Mutations in a minibinder against a bacterial TIGR00725 family protein

The binder covers a mostly helical patch on a bacterial TIGR00725 family protein. One target helix presents alanines and a phenylalanine among charged side chains. Another offers small and polar residues and an arginine, with glycine-containing loops nearby.

Target sequence: MRRTVIGVMGGTEADEATAALAFEVGRLIAGRGWVLLSGGRPGGVMQASVSGARAGGGLTVGVLYGDDRDDAAEGLDLVIPTGLGAARNVVNILASDVVVACRGTGGTLSEIALALRFGRPVVLVDFDPGAAFLDQCAAGCRWAIVADAPAAIERVEAFLREVGRT

Starting binder, 83 residues: SKDFDSKSKEEQDKLIEEMKKIAKAMLKEMGFETSFVDAMSPKTLFDSIKDLMKHNLGIDDVSLNNPKALIEAYKKYKKKKDN

Co-folded model of the target and the binder:
């Protein structure tokens, strides 16, 4: 059976609190034996979550929007350059069983909307983009807002059971 | 831990700062940015150091159940490695 893949989304810059949160999410994903999938760019949530997964001994995969693998975050086990630009987000979403999103900018919001449109559950950690936004992006209630990383992992497990991966 | 919770606030803060230094040292050696360590809760910090020691240094012992034990284990490892 293929390994469970958790996509972690968030801004290319992050304050210390958001980075610490992303690190903990990555570490707990690794602790569950799940693969961390990232957009693979240095800095922000993407780098912090990869660092956390490495601290937890996990497998890390980066799918880059550009064509140069040297533009990758530190700590990725597998770097996949695509050259697809923003279209790369579809690859990351379709490869993910569940998406975990940390606080970010407009790019992060479009990734959340896209994930929900493609039927991937989304766990939002310590931020609320607004129920009106989330309701218009998803048919049904395939998202959750949680306060911290342990709660995020518990919610990821619940979503995995709903989609038949546990 | 109960041992940690029973210490004075000054002693707790000293242990937390020493743990932050240790976490930063391990993450920096792995090539990672470390400033976010300052924003970690004491519980997250402790758990993160345990995981770093287990998965990256091969140190996994049930006696490592409080900050002082964890700090002492890391210092012992560093002394041995530096020789």
């Amino acid at each position: 059976m293929r390994r469970t893949v958790i996509g972690v989304m968030g801004g290319t810059e992050a304050d210390e609190a958001t980075a610490a949160l992303a690190f903990e999410v990555g570490r707990l994903i690794a602790g569950r034996g799940w693969v961390l999938l990232s957009g693979g760019r240095p800095g922000g949530v993407m780098q912090a979550s990869v660092s956390g997964a490495r601290a937890g001994g996990g497998l890390t995969v980066g799918v880059l929007y550009g064509d140069d693998r040297d533009d990758a975050a530190e700590g990725l086990d597998l770097v996949i350059p695509t050259g697809l630009g923003a279209a790369r987000n579809v690859v990351n979403i379709l490869a993910s069983d569940v998406v975990v999103a940390c606080r970010g900018t407009g790019g992060t919001l479009s990734e959340i909307a896209l994930a929900l449109r493609f039927g991937r559950p989304v766990v939002l950690v310590d931020f609320d983009p607004g129920a009106a936004f989330l309701d218009q992006c998803a048919a049904g209630c395939r998202w959750a807002i949680v306060a911290d990383a342990p709660a995020a992992i518990e919610r990821v497990e619940a979503f995995l059971r709903e989609v038949g991966r546990t | 831990s109960k041992d940690f919770d029973s210490k004075s606030k000054e002693e707790q803060d000293k242990l937390i700062e020493e743990m932050k230094k240790i976490a930063k040292a391990m993450l920096k050696e792995m090539g990672f940015e470390t400033s976010f360590v300052d924003a970690m809760s004491p519980k997250t910090l402790f758990d993160s150091i345990k995981d770093l020691m287990k998965h990256n240094l091969g140190i996994d012992d049930v006696s490592l159940n409080n900050p002082k034990a964890l700090i002492e284990a890391y210092k012992k490892y560093k002394k041995k490695k530096d020789n």

Nothing here is measured: every structure and every outcome comes from computation.

At the start, binder L27, F36 and M40 gather around target F23. Binder F32, in a loop, lies against target S51, R54, E74 and G75, while the binder's fourth helix runs past target E24, R27 and A55 to G57. All mutations are in the binder, and the starting design is the first running best.

Trial 1. F32Q+F36P+T44A sharply reduces predicted binding. Q32 hydrogen-bonds to target Q47, S51 and the backbone of E74, but gives up the phenylalanine's contacts with R54 and G75. In the third helix, P36 keeps target A19 and F23 but loses E16 and A20. A44 still touches target E24 but cannot hydrogen-bond to it, a role binder S48 picks up. Lost packing and a proline in a helix are plausible costs, though the mutations cannot be separated. The starting design stays.

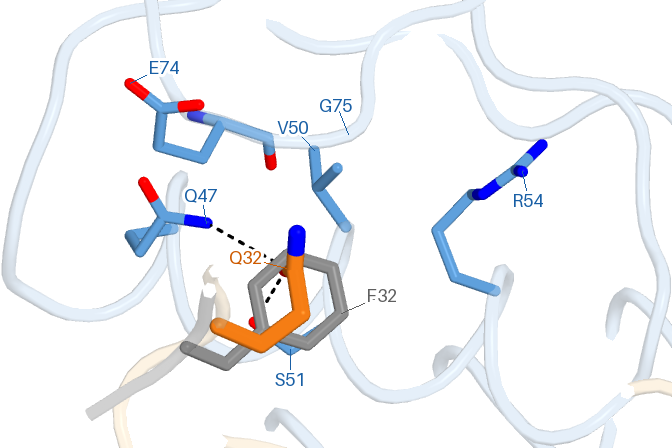
F32Q near target Q47, S51, R54 and E74, with the old side chain gray, the new one orange and target residues blue. In every panel, a dashed line is a polar contact in that particular model; the text follows the consensus of the predictions, so the two can differ.

Trial 2. With G31I+F32W+D47L, predicted binding is greatly reduced, and the binder has no reliable placement. Binder G31 only grazes target E74, as D47 does target R27. A branched isoleucine beside a bulky tryptophan may be more than the loop can accommodate, but there are no dependable new contacts to check this against.

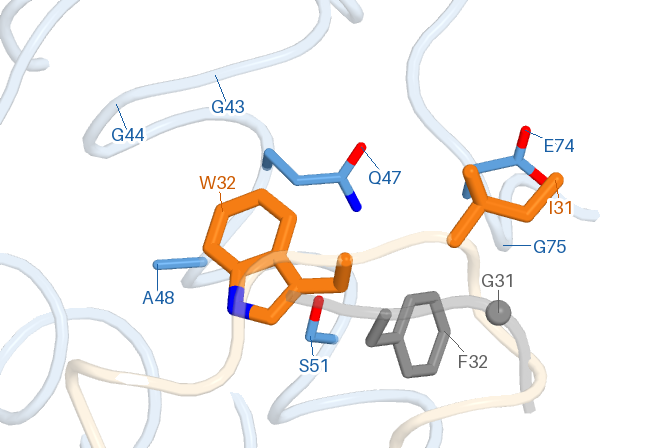
F32W and G31I, overlaid on the earlier pose, near target Q47, S51, E74 and G75.

Trial 3. F32Q+A39K+N56Y improves predicted binding. Q32 packs against target S51 and hydrogen-bonds to it, a polar partner for a polar residue. K39 rests on target E16 as the alanine did, with no salt bridge seen, and Y56 makes no lasting contact where the asparagine brushed target R54 and A55. Elsewhere, binder S35 gains a hydrogen bond to target E16, and binder H55 gains contact with target A55. Since F32Q also appears in trial 1, that loss probably owes more to its companions. All three mutations enter the running best.

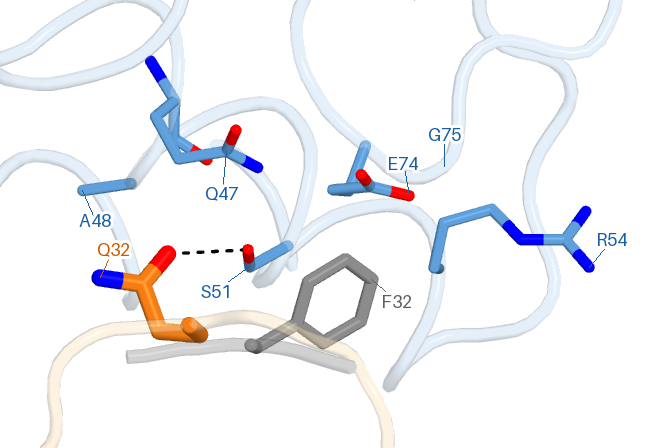
F32Q with target Q47, S51, R54 and E74 around it.

Trial 4. Predicted binding falls steeply for F36Y+D47A+S48Y, and no convincing pose emerges. Binder F36 sits on target E16, A19, A20 and F23, a largely nonpolar spot that may have no place for an added hydroxyl. Tyrosine at 48 also puts a large ring where a small serine hydrogen-bonds to target R27.

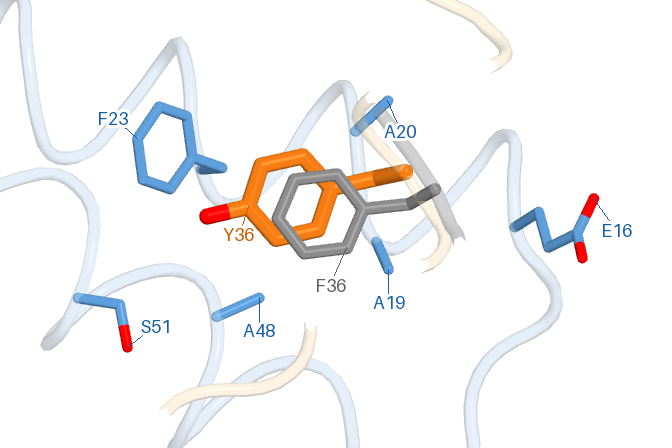
F36Y, overlaid on the earlier pose, near target E16, A19, A20 and F23.

Trial 5. L27I+D51W+H55N leaves predicted binding much reduced and the pose uncertain. Tryptophan cannot replace the salt bridge from binder D51 to target R27. Asparagine lacks the ring that binder H55 lays over target A55, G56 and G57, and isoleucine reshapes the side chain touching target F23. Any of these could matter.

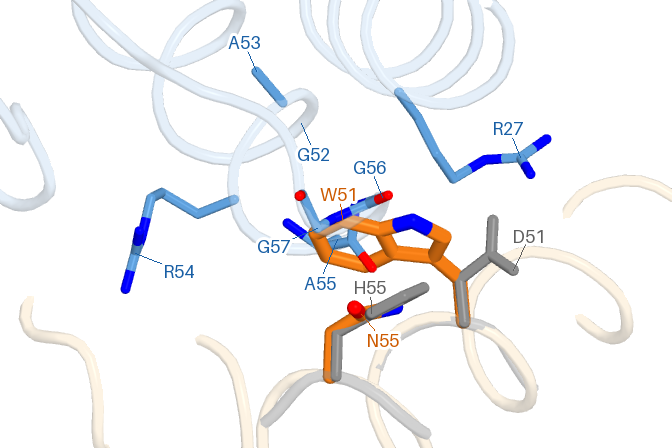
D51W and H55N, overlaid on the earlier pose, near target R27, A55, G56 and G57.

Trial 6. L27A+S48E+D51M also brings a large reduction in predicted binding, with no settled pose. Alanine shortens the binder's reach toward target F23, and both polar partners of target R27 are replaced. Glutamate at 48 could in principle pair with that arginine, but it does not rescue this combination.

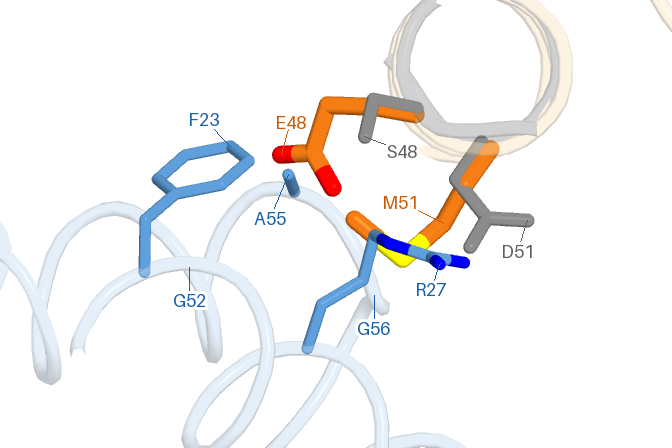
D51M and S48E, overlaid on the earlier pose, near target F23 and R27.

Trial 7. Under F36H+D51R+L52W, predicted binding drops heavily and the placement becomes unreliable. R51 would bring a positive charge up to target R27, likely turning attraction into repulsion. Histidine makes the ring at 36 more polar, and tryptophan adds bulk where binder L52 meets target A55.

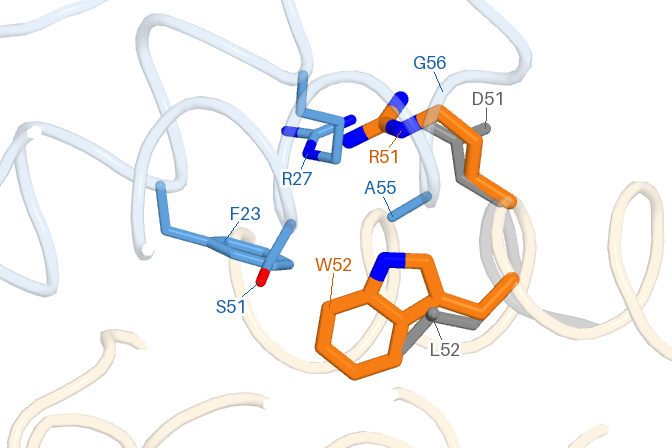
D51R and L52W, overlaid on the earlier pose, near target F23, R27 and A55.

Trial 8. K39E+L52R+H55W strongly reduces predicted binding. The binder moves to a different surface: R52 forms a salt bridge with target D128, W55 lies on target A131 and A132 and hydrogen-bonds to D135, and E39 just reaches target A147. At the original site, E39 would face the like-charged target E16, and the larger residues might crowd target A55 and G56. The new contacts apparently do not compensate.

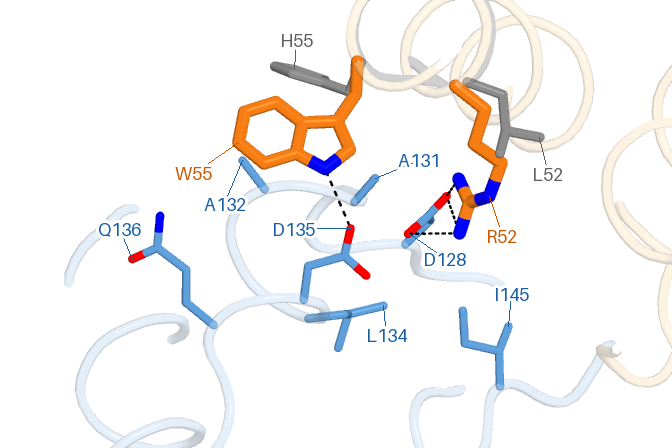
H55W and L52R, with the old binder overlaid on the new pose, near target D128, A131, A132 and D135.

Trial 9. Predicted binding is far weaker with Q32H+S35R+D47L, which yields no trustworthy pose. Binder Q32 and S35 hydrogen-bond to target S51 and E16, respectively. Their replacements can also donate hydrogen bonds, so shape may be the difficulty, or the leucine at 47 may be.

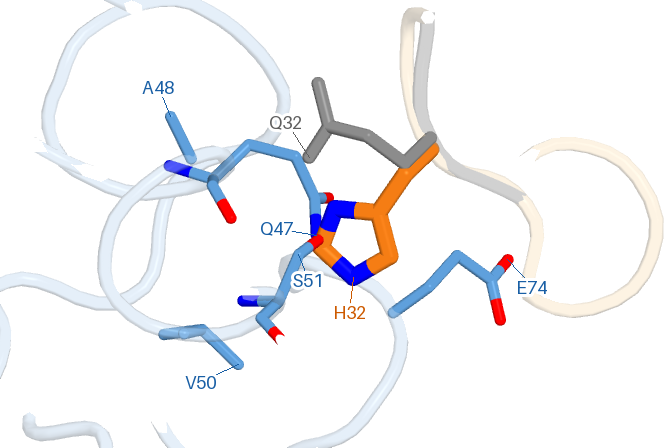
Q32H, overlaid on the earlier pose, near target Q47, S51 and E74.

Trial 10. K39Q+D47I+S48P markedly reduces predicted binding, and the binder finds no firm position. Proline at 48 removes the hydroxyl that bonds to target R27 and may distort the fourth helix. Losing the lysine beside target E16, or the aspartate at the edge of the interface, could contribute.

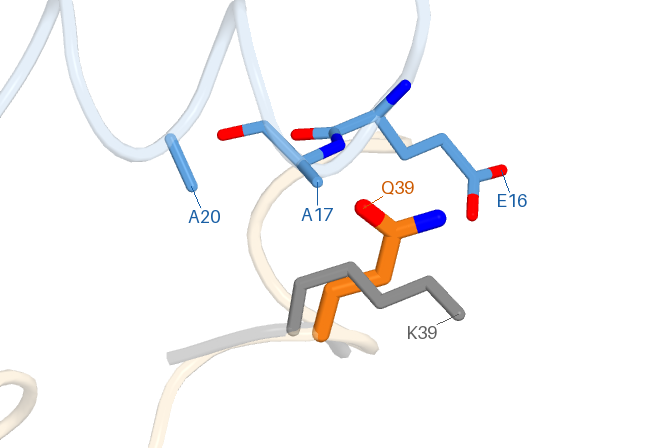
K39Q, overlaid on the earlier pose, near target E16, A17 and A20.

Trial 11. For F36T+D47Q+D51E, predicted binding is again much reduced, with the pose in doubt. Threonine is too small to cover the target alanines and F23 as binder F36 does. E51 keeps the negative charge facing target R27, but its extra length may misplace the carboxylate.

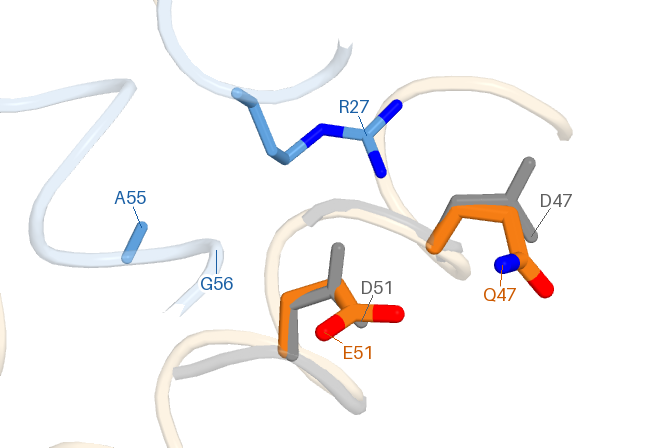
D51E and D47Q, overlaid on the earlier pose, near target R27, A55 and G56.

Trial 12. A steep reduction in predicted binding follows S35N+D51N+H55F, and no dependable pose remains. N51 keeps roughly the aspartate's shape without its charge. F55 keeps a ring but cannot hydrogen-bond to the backbone of target G56, and N35 alters a partner of target E16. Similar shape alone seems insufficient here.

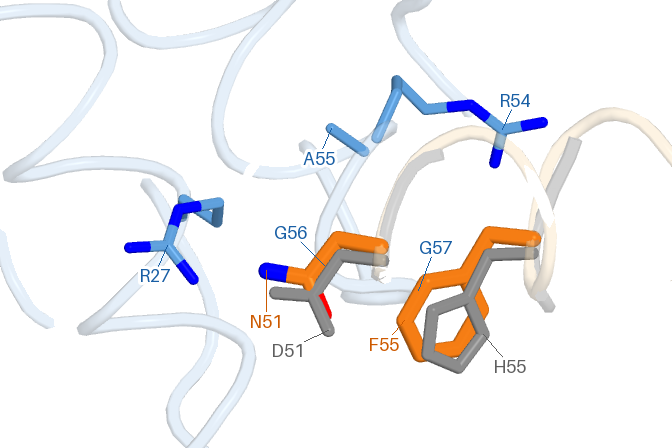
D51N and H55F, overlaid on the earlier pose, near target R27, A55, G56 and G57.

Trial 13. Q32E+K39A+S63K reduces predicted binding by a wide margin. E32 keeps the hydrogen bond to target S51 and adds a salt bridge with target R54. A39 still touches target E16, and position 63 makes no steady contact before or after. However, binder S35 and T44 lose their hydrogen bonds to target E16 and E24, and binder H55 loses contact with target A55. The acid at 32 may sit poorly near target E74, but the contacts do not fully explain so large a drop.

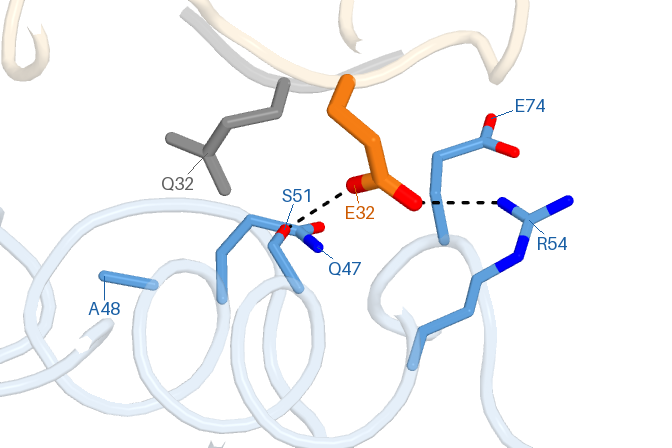
Q32E among target Q47, S51, R54 and E74.

Trial 14. Q32L+K39S+D51E gives greatly reduced predicted binding and no credible pose. Leucine cannot make the hydrogen bond to target S51, and serine shortens the side chain beside target E16. As in trial 11, glutamate at 51 comes with other changes, so its own cost is unknown.

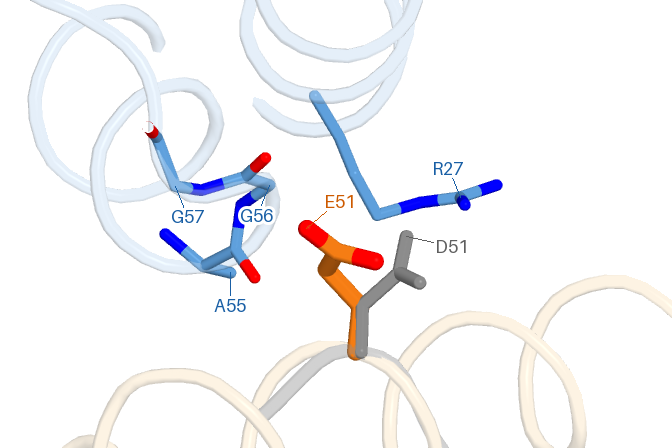
D51E, overlaid on the earlier pose, near target R27, A55, G56 and G57.

Trial 15. With L27M+D47P+S48K, predicted binding declines sharply and the placement is unresolved. K48 would set a positive charge beside target R27, P47 may disturb the fourth helix, and M27 offers target F23 a more flexible partner than leucine.

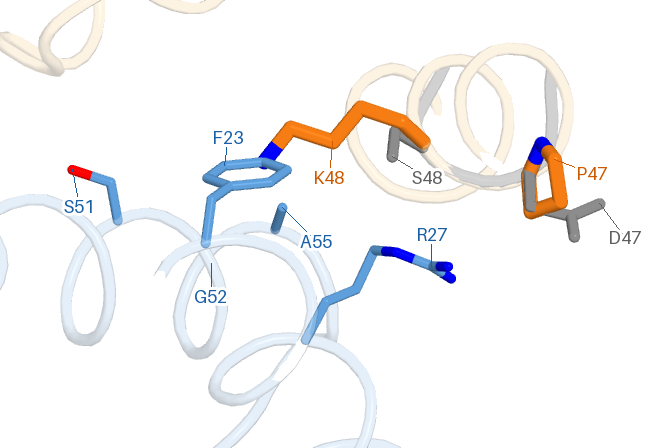
S48K and D47P, overlaid on the earlier pose, near target F23 and R27.

Trial 16. Predicted binding is improved by E33P+K39A+Y56H. P33 packs against target Q47, where the glutamate had no steady contact. Neighboring binder Q32 now also hydrogen-bonds to target Q47 and the backbone of E74, suggesting that proline holds the loop in a useful shape. A39 keeps its contact with target E16, although binder S35 and F36 lose theirs. H56, like the tyrosine, makes no lasting contact. K39A is shared with trial 13, so it does not decide the outcome alone. All three mutations are kept.

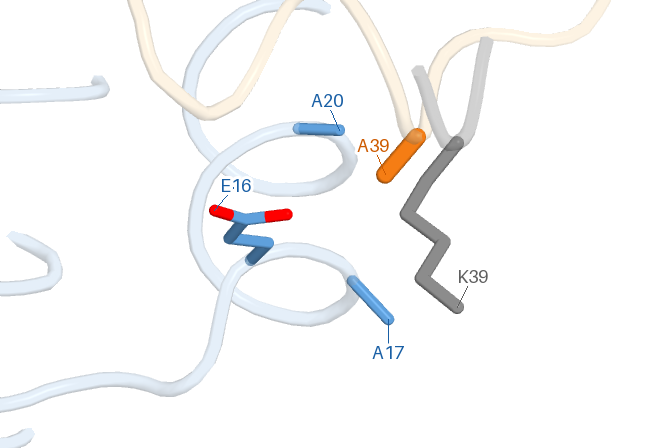
K39A beside target E16, A17 and A20.

The design from trial 16 is the overall best. It differs from the start by F32Q+E33P+N56H, with position 39 back to alanine. Its predicted binding is greatly improved over the start, and its modelled interface is confident.

Final binder: SKDFDSKSKEEQDKLIEEMKKIAKAMLKEMGQPTSFVDAMSPKTLFDSIKDLMKHHLGIDDVSLNNPKALIEAYKKYKKKKDN

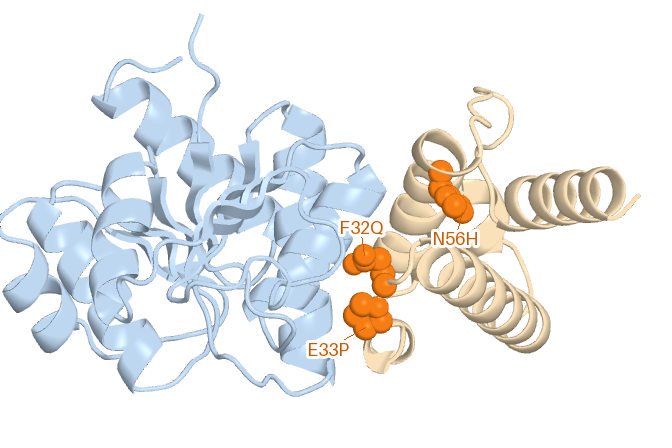
The final complex, with the target pale blue, the binder pale orange and side chains that differ from the start as orange spheres.

The predictions favor a nonpolar cluster of binder L27, F36 and M40 around target F23, with F36 also covering target A19 and A20. They favor a small hydroxyl at binder 48 and an aspartate at 51 to engage target R27. Further along, leucine at 52 suits target A55, and histidine at 55 supplies both a ring and a hydrogen bond to the backbone of target G56. In the loop, the preferred pair is a neutral, polar Q32 facing target Q47, S51 and E74, followed by P33, with M30 nearby on target R54. Alanine is enough at 39.

The predictions argue against positive charge facing target R27, bulkier residues at binder 48, 52 and 55, and prolines within the contacting helices. Every variant that replaces binder L27, F36, D47, S48, D51, L52 or H55 fares much worse, even though D47 hardly contacts the target. Because mutations always come in groups, these preferences are inferences rather than isolated effects.